# A nanobody on the nitrogen regulatory protein P-II, mutant by mutant

The target is the nitrogen regulatory protein P-II from Alphaproteobacteria, a member of a family that helps bacteria sense their nitrogen status; the sequence here may be one domain of it. The binder is a nanobody of 123 residues. Every structure and outcome below is computed, with predicted complexes judged at their interfaces, and nothing has been measured in the laboratory.

Target sequence: MIPDLHDKLRLELIIESPALRRAEDILSEANVHGWTVLPAISGFDGRRRWSRGTDISTATDMVVLICVGDENILLPLLSKLHTLLKRHIGVLDIMKVQVLRDAEF

Starting nanobody: QVQLVETGGGLVQAGGSLRLSCVASGGTISDYFVGWFRQAPGKERDFVAGILVKNGDAYYQDSVKGRFTISRDNAKNTVYLQMNSLKPEDTAVYYCKAFTLSVKPGKKGDDVWGRGTLVTVSS

Computed backbone of the complex, before any changes:
């Protein structure tokens, strides 16, 4: 028997580390109770490779913020999170996912 | 450079339908998230529905699921909101907003609002 699956939204924000606190504040103010932050090790922006913790004197370390939650809570936040992209390099992705638990994070 | 114009608002009886259009000019919206927001008097703009224009994935607030459908026509550079089973609570000014989800070096993050179209649902 296949377990019950619950539809959720996965939000992924890849962004310069100085913007992380504001992103977390946006989530906290909306009563989002769970997310995970990962350091990015390296990347390619279409012109240059960059690496975390090297002589990246012209670039800031990148982080990845991952949040899975209810669409009703996360969708209204896209516009606010987008304000960070006006001032910082980054990507905001959304994806419909199915999860095995209907717990909020 | 991208400009948005909403059309299709008006007065409708409860239970009726309206189709809103968000027509873009001055550039393609294929790389944008386009959302419909609504603002009732004295309230903030609330998210209603959105679409990733490139692939057509649609997202809805629970209050409109099953009644509203968002879609796009990339050839016409247009996003639609089909509103069925309208209720007086749906009365608001409806705005479309297009915004990019990625910013590259040397490019400015971009967003634009339309001017809004009034939807009035009478009982």

Numbering runs sequentially along each chain, so it does not follow an antibody scheme.

The starting design sits across a target helix (E71 to R87) and a neighboring strand (G90 to K96). In CDR1, F33 rests against the target's L78 and I94. In CDR2, L52 touches I94, while Y59 covers L9, L75, I94 and K96. CDR3 does much of the rest: F99 lies against L78, S79 and H82, L101 pairs backbone to backbone with L92, V103 does the same with G90, P105 meets D45 in a loop, and D111 forms a salt bridge with K86.

Each mutant is compared with the working design, the best one so far, which changes only when a mutant beats it.

## 1. L101S, S102Y, P105Q

This mutant puts three replacements into CDR3, and it is expected to be a much weaker binder. The working design stays as it was. Before the change, L101 touches the target's L92 and pairs with its backbone, S102 grazes G90 and V91, and P105 rests on D45. The mutant's pose cannot be trusted, so its new contacts are unknown and the cause stays open.

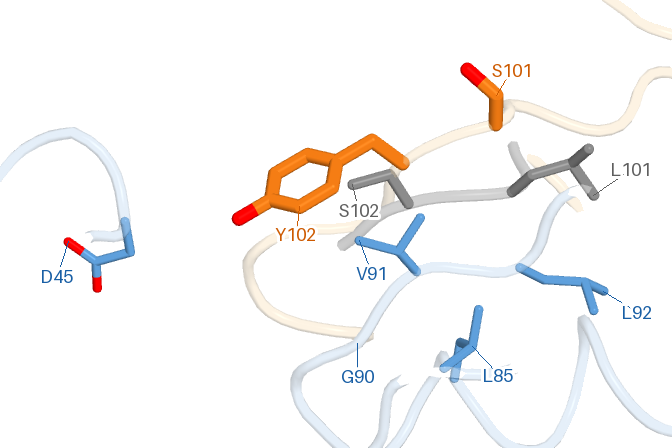
L101S and S102Y near the target's G90, V91 and L92, with the old side chains in gray, the new ones in orange and the target's residues in blue. In every panel, a dashed line is a polar contact in that particular model; the text goes by what most predictions agree on, which may be fewer bonds.

## 2. Y59N, T100P, S102N

Here one CDR2 replacement joins two in CDR3. Predicted binding is far weaker, and the mutant is dropped. Y59 had been lying over the target's L9, L75, I94 and K96, while the backbone of T100 bonded to H82. No reliable pose emerges for the mutant. A likely contributor is N59, whose small polar side chain is a poor substitute for a broad aromatic ring on a largely greasy patch.

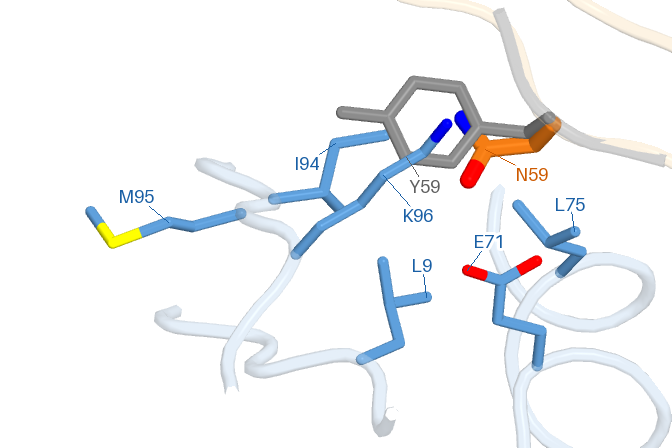
Y59N, laid onto the earlier design's pose, beside the target's L9, L75, I94 and K96.

## 3. T100A, S102T, P105R

All three replacements fall in CDR3, and the calculation strongly disfavors them together. The working design is unchanged. T100 reaches the target's H82 through its backbone, a bond that alanine could in principle still make. R105 brings a positive charge toward the acidic D45, yet no benefit appears. With no dependable pose, the contacts do not explain the loss.

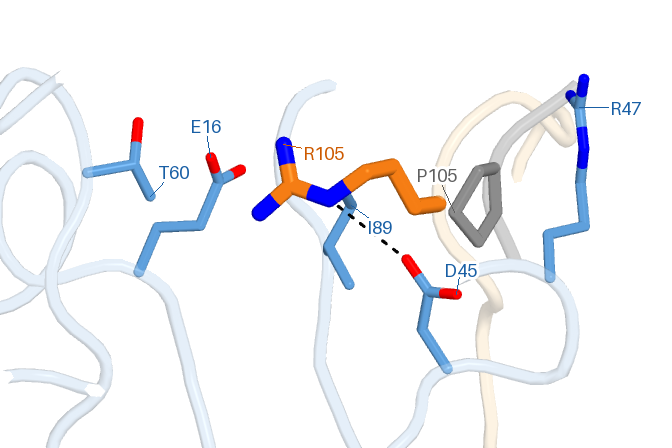
P105R near the target's D45, R47 and I89.

## 4. Y59L, F99T, L101F

One replacement in CDR2 and two in CDR3 make up this mutant. The modelled interface deteriorates badly, so nothing is carried forward. Y59 and F99 both offer aromatic rings to the target, the first around L75 and I94, the second around L78, S79 and H82. The new pose is unreliable. Leucine at 59 is still greasy but has no ring, which hints that aromaticity matters there, though three changes came at once.

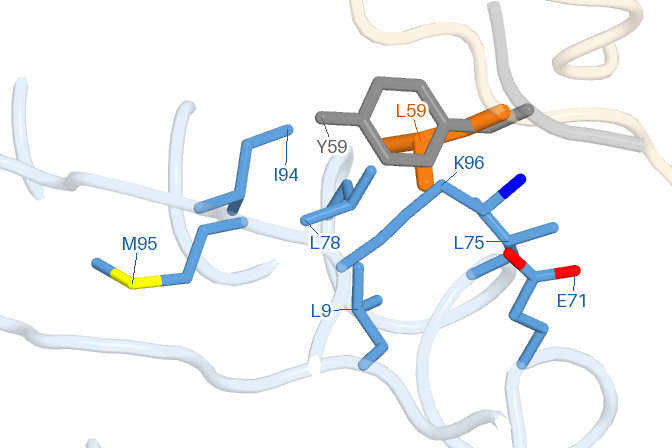
Y59L beside the target's L9, L75, I94 and K96.

## 5. L52K, F99M

A lysine enters CDR2 and a methionine enters CDR3. This mutant is expected to be a stronger binder, and it becomes the working design. L52 only touched the target's I94; K52 keeps that contact, adds a salt bridge with D93 and bonds to the backbone of I94. M99 still reaches H82 but gives up L78 and S79. Y59 gains a bond to the backbone of I94, while D62 loses its contacts with N72 and now lies near E71, a like charge. The gain plausibly owes something to the pairing of K52 with D93, but the two replacements were not separated.

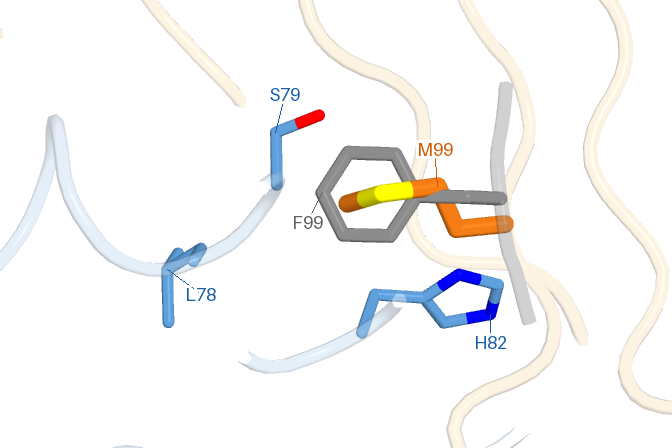
F99M near the target's L78, S79 and H82.

## 6. K52L, T100R, P105L

The first replacement undoes a recent one, and the other two alter CDR3. Predicted binding is much weaker, so the working design keeps K52. L52 only grazes the target's I94, and the salt bridge with D93 is gone. R100 retains the backbone bond to H82, and L105 even adds G90 to its contacts with D45 and I89. The lost charge pairing is the most visible deficit, and probably part of the reason.

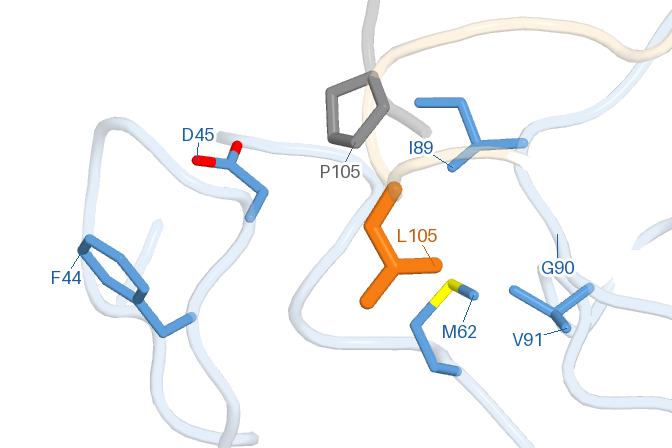
P105L near the target's D45, I89 and G90, with the old binder laid onto the new pose.

## 7. Y59W, V103S, G109A

This mutant changes one residue in CDR2 and two in CDR3. The calculation favors it, and all three replacements join the working design. W59 covers E71, L75, I94, M95 and K96, giving up L9 and the tyrosine's bond to I94. S103 keeps its backbone pairing with G90 and adds side-chain bonds to the backbones of L85 and H88. A109 keeps its backbone pairing with L85 and now touches that residue too. Tryptophan's larger aromatic surface may help, but the credit must be shared among the three.

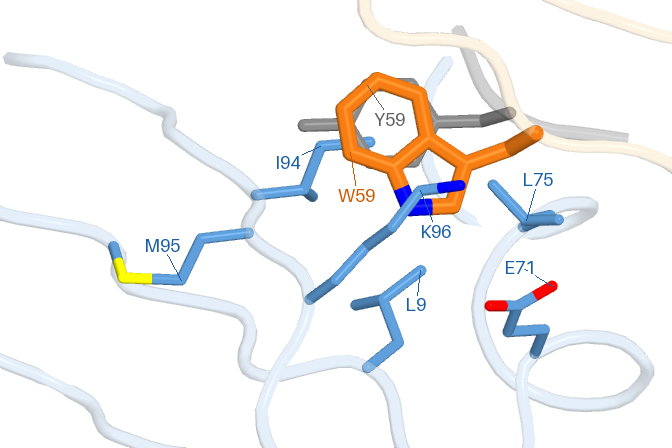
Y59W beside the target's E71, L75, I94, M95 and K96.

## 8. W59E, M99L, S102N

An acidic residue replaces the tryptophan, alongside two CDR3 replacements. This is expected to be a far weaker binder and is not kept. W59 had been spread over the target's E71, L75, I94, M95 and K96, and M99 over L78 and H82. The model gives no trustworthy pose. Glutamate loses the aromatic surface and puts a negative charge near the acidic E71, a likely handicap.

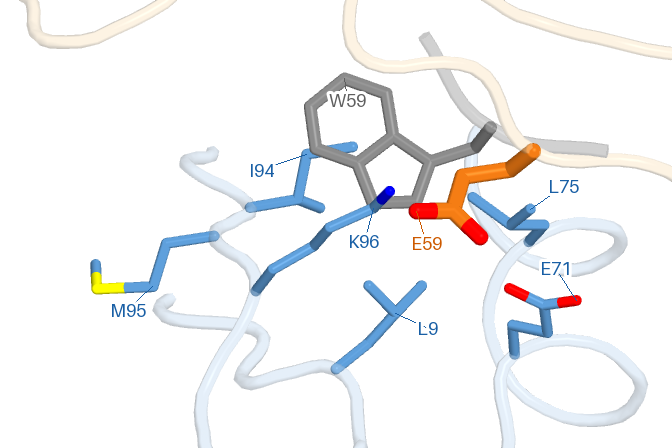
W59E beside the target's E71, L75, I94, M95 and K96.

## 9. W59Y, S103T

Tyrosine returns at 59, and threonine takes over at 103. Predicted binding is weaker, though the drop is not among the large ones, and the working design stands. Y59 recovers L9 and its bond to the backbone of I94 but gives up E71 and M95. T103 still pairs with G90 but loses the bonds to L85 and H88. Both the smaller aromatic surface and the lost bonds could contribute.

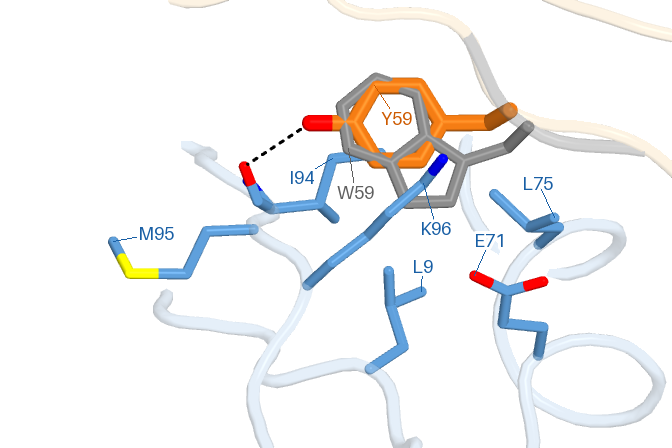
W59Y beside the target's L9, E71, L75, I94, M95 and K96.

## 10. S102G, S103G, D110P

Two glycines and a proline enter CDR3. The modelled interface deteriorates, and the mutant is set aside. G102 takes up the backbone pairing with the target's L92 that L101 gives up. G103 merely brushes V91, where S103 had held L85, H88, I89 and G90. P110 changes little, with light contact at H82 and K86. Glycine has no side chain with which to replace the serine's bonds, a plausible part of the loss.

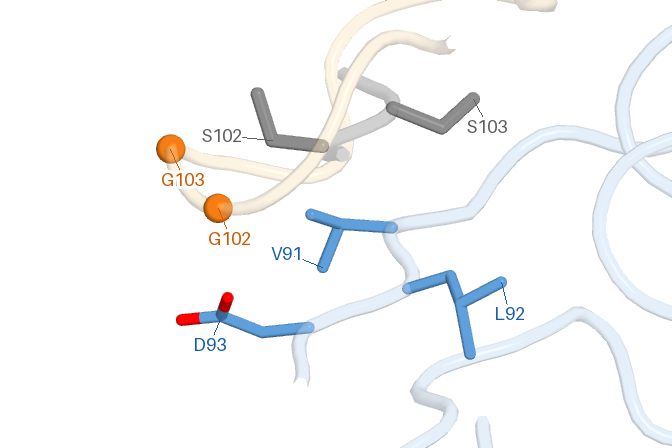
S102G and S103G near the target's V91, L92 and D93, with the old binder laid onto the new pose.

## 11. M99L, P105Q

Two CDR3 replacements are made, and the calculation strongly disfavors the pair. The working design does not change. L99 keeps the target's H82 but loses L78. Q105 has only slight contact with D45, R47 and I89, where P105 sat firmly against D45 and I89. The thinner contact at both positions may explain the loss, but not which replacement costs more.

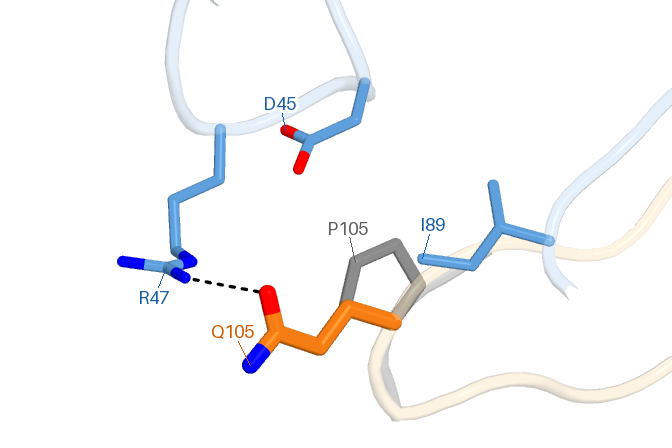
P105Q near the target's D45, R47 and I89.

## 12. S103V, K104S, P105L

Three neighbors in CDR3 change together, and the result is expected to be a weaker binder. It is not carried forward. V103 keeps only a light touch on the target's V91, and its side chain cannot make the hydrogen bonds that S103 made to L85 and H88. L105 makes wider contact, with D45, M62, G90 and V91, and S102 gains a bond to D93. The losses at 103 probably outweigh these gains.

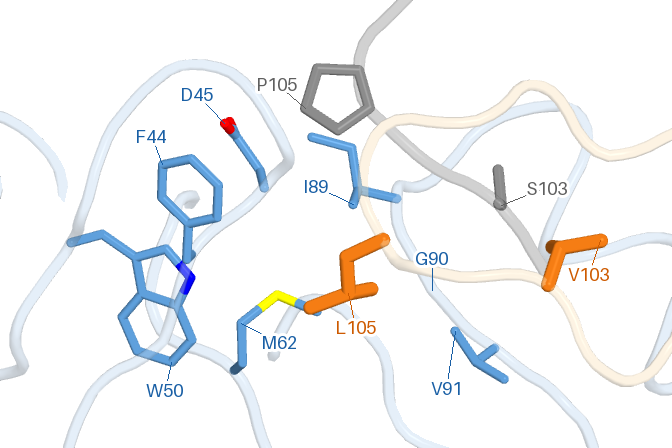
S103V and P105L near the target's D45, M62, G90 and V91, with the old binder laid onto the new pose.

## 13. W59E, D110Y

Glutamate appears at 59 again, now with a tyrosine at 110. Predicted binding is far weaker, and the working design remains. D110 had only light contact with the target's H82, whereas W59 was a broad contact. No pose can be relied on. As before, a negative charge near E71 in place of an aromatic ring is a reasonable suspect, though D110Y may also contribute.

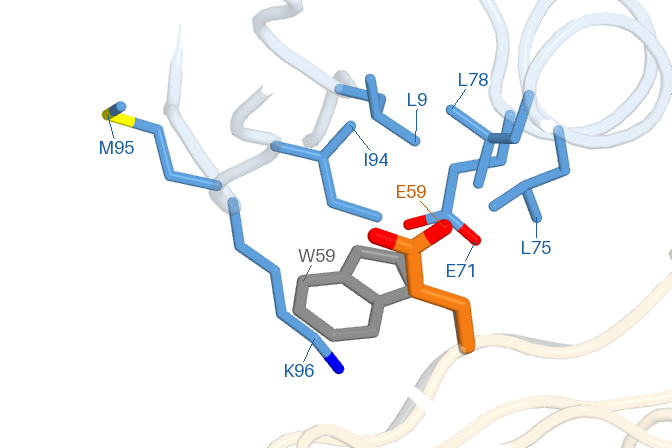
W59E, laid onto the earlier design's pose, beside the target's E71, L75, I94, M95 and K96.

## 14. L101I, S102G, G106L

This CDR3 mutant includes a large greasy residue at 106, where glycine had no lasting contact with the target. The modelled interface deteriorates, so it is not adopted. L106 does find company, in I14, W50, M62, G90 and V91. Meanwhile I101 leaves L92 for D93, G102 takes over the pairing with L92, M99 loses L78, and S103 loses L85. The new greasy contact apparently does not repay what the rest of the loop gives up.

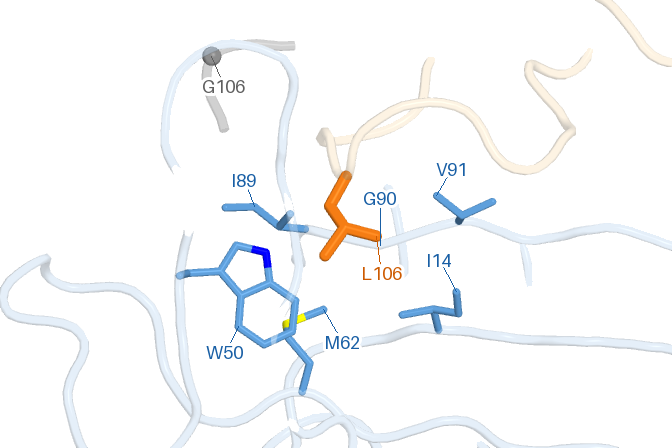
G106L near the target's I14, W50, M62, G90 and V91, with the old binder laid onto the new pose.

## 15. L101Y, D111E

Both replacements are in CDR3, and together they are expected to bind much more weakly. The working design is retained. Y101 preserves the backbone pairing with the target's L92, and E111 preserves the salt bridge with K86, though it loses H82. Elsewhere, S103 lets go of I89 and K108 of K86. These modest changes do not account for so large a drop.

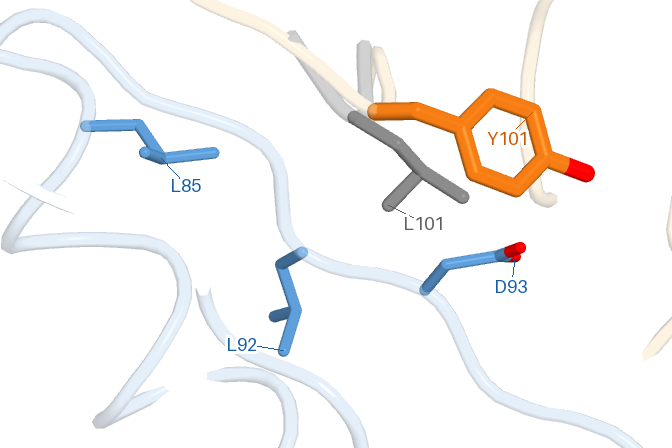
L101Y near the target's L85, L92 and D93.

## 16. S103E, P105L, D111Y

Three CDR3 positions change, and the calculation strongly disfavors the outcome. Nothing is kept. The whole pose shifts. E103 has no lasting contact with the target, L105 moves from D45 and I89 to V91, and Y111 touches H82 and K86 without the salt bridge. The loss of the serine's hydrogen bonds is one plausible cause among several.

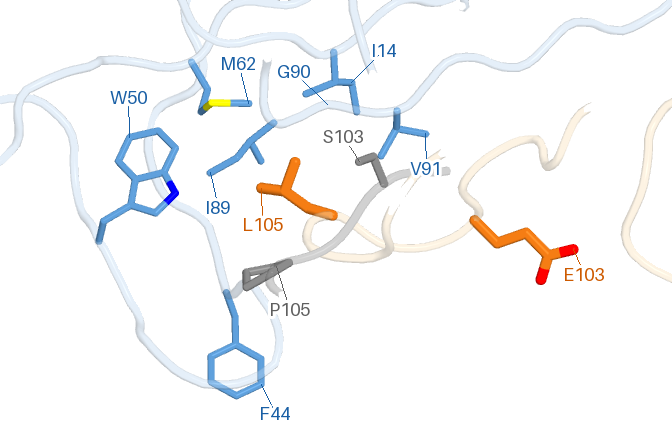
S103E and P105L near the target's I89, G90 and V91, with the old binder laid onto the new pose.

## 17. S103T, A109S

Two small CDR3 replacements make a mutant whose predicted binding is weaker. The working design holds. T103 keeps none of the lasting contacts that S103 made with the target's L85, H88, I89 and G90. S109 preserves the pairing with L85 and adds a bond to H82, while M99 loses L78. The added bond apparently does not make up for the losses at 103.

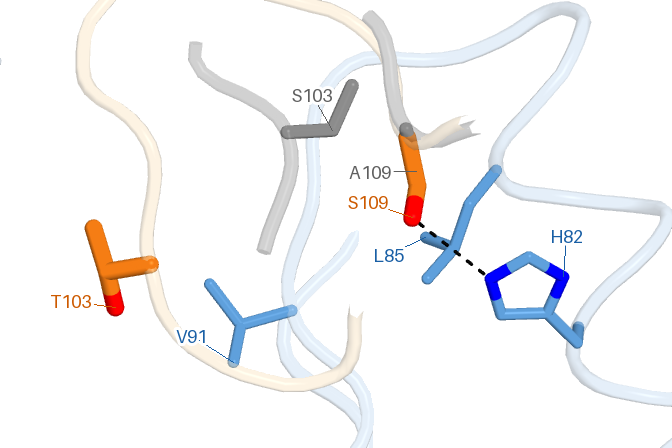
S103T and A109S near the target's H82, L85 and V91, with the old binder laid onto the new pose.

## 18. W59D, P105W, D111L

An aspartate enters CDR2, while a tryptophan and a leucine enter CDR3. This mutant is expected to be a far weaker binder, and it is discarded. W59 had covered the target's E71, L75, I94, M95 and K96, and D111 had bridged to K86. The new pose is not reliable. Aspartate, like glutamate, trades the aromatic ring for a negative charge near E71, which probably hurts.

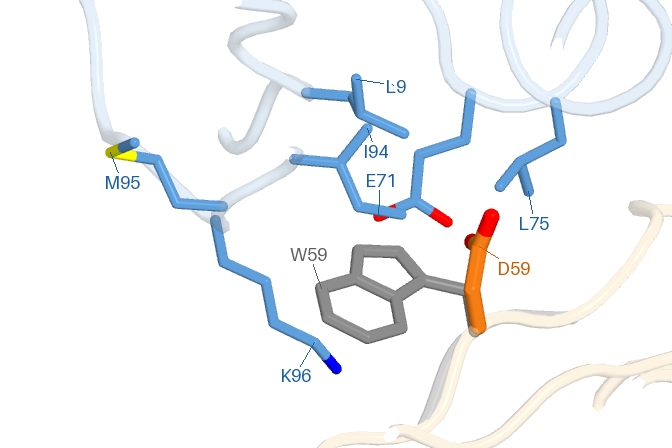
W59D, laid onto the earlier design's pose, beside the target's E71, L75, I94, M95 and K96.

## 19. F33V, K52Y, P105D

One replacement falls in each CDR, and the modelled interface deteriorates badly. The working design is untouched. F33 had rested on the target's L78 and I94, K52 had bridged to D93, and P105 had met D45 and I89. No trustworthy pose shows what replaces them. Y52 lacks the positive charge that pairs with D93, a likely part of the loss.

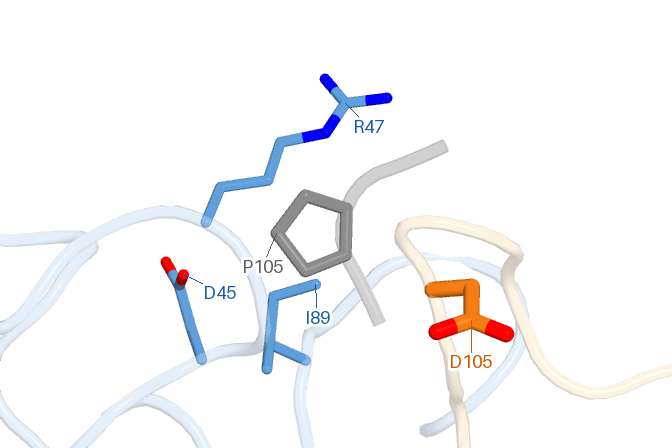
P105D, laid onto the earlier design's pose, near the target's D45, R47 and I89.

## The final design

The best design is therefore the one reached with mutant 7. It differs from the start by L52K, Y59W, F99M, V103S and G109A, and is predicted to bind much more strongly, with moderate confidence in its interface.

Final nanobody: QVQLVETGGGLVQAGGSLRLSCVASGGTISDYFVGWFRQAPGKERDFVAGIKVKNGDAWYQDSVKGRFTISRDNAKNTVYLQMNSLKPEDTAVYYCKAMTLSSKPGKKADDVWGRGTLVTVSS

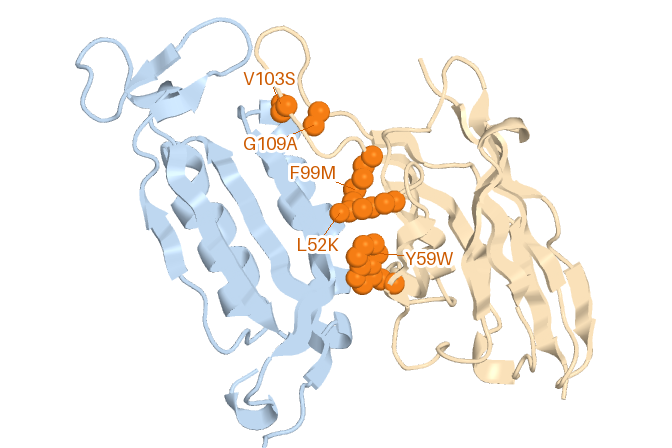
The whole final complex, with the target in pale blue, the binder in pale orange and the side chains that differ from the start as orange spheres.

## What this target wants from a binder

The predictions favor a large aromatic side chain at 59, over the target's L75, I94 and neighbors. Tryptophan is in the best design, tyrosine is the nearest alternative, and asparagine, leucine, glutamate and aspartate all appear in much weaker mutants. Acids look especially unsuitable beside E71.

At 52, they favor a positive charge to pair with D93: lysine arrives with a gain, and leucine and tyrosine accompany large losses. At 103, serine suits the edge formed by L85, H88 and G90, while threonine, glycine, valine and glutamate all come with losses. At 99, methionine is in the best design, but threonine and leucine were tried only in company, so the preference is tentative.

Proline at 105 is worth keeping. Polar, charged, greasy and aromatic replacements all accompany weaker predictions, even when leucine makes more contacts, so contact alone does not explain it. L101 and D111 also look best left alone, though their replacements never came singly. F33, changed only once and in company, is a sensible greasy anchor on L78 and I94.

The broader lesson is to keep what already holds the loop in place. A new contact, such as the one L106 makes, is of little use if its neighbors let go.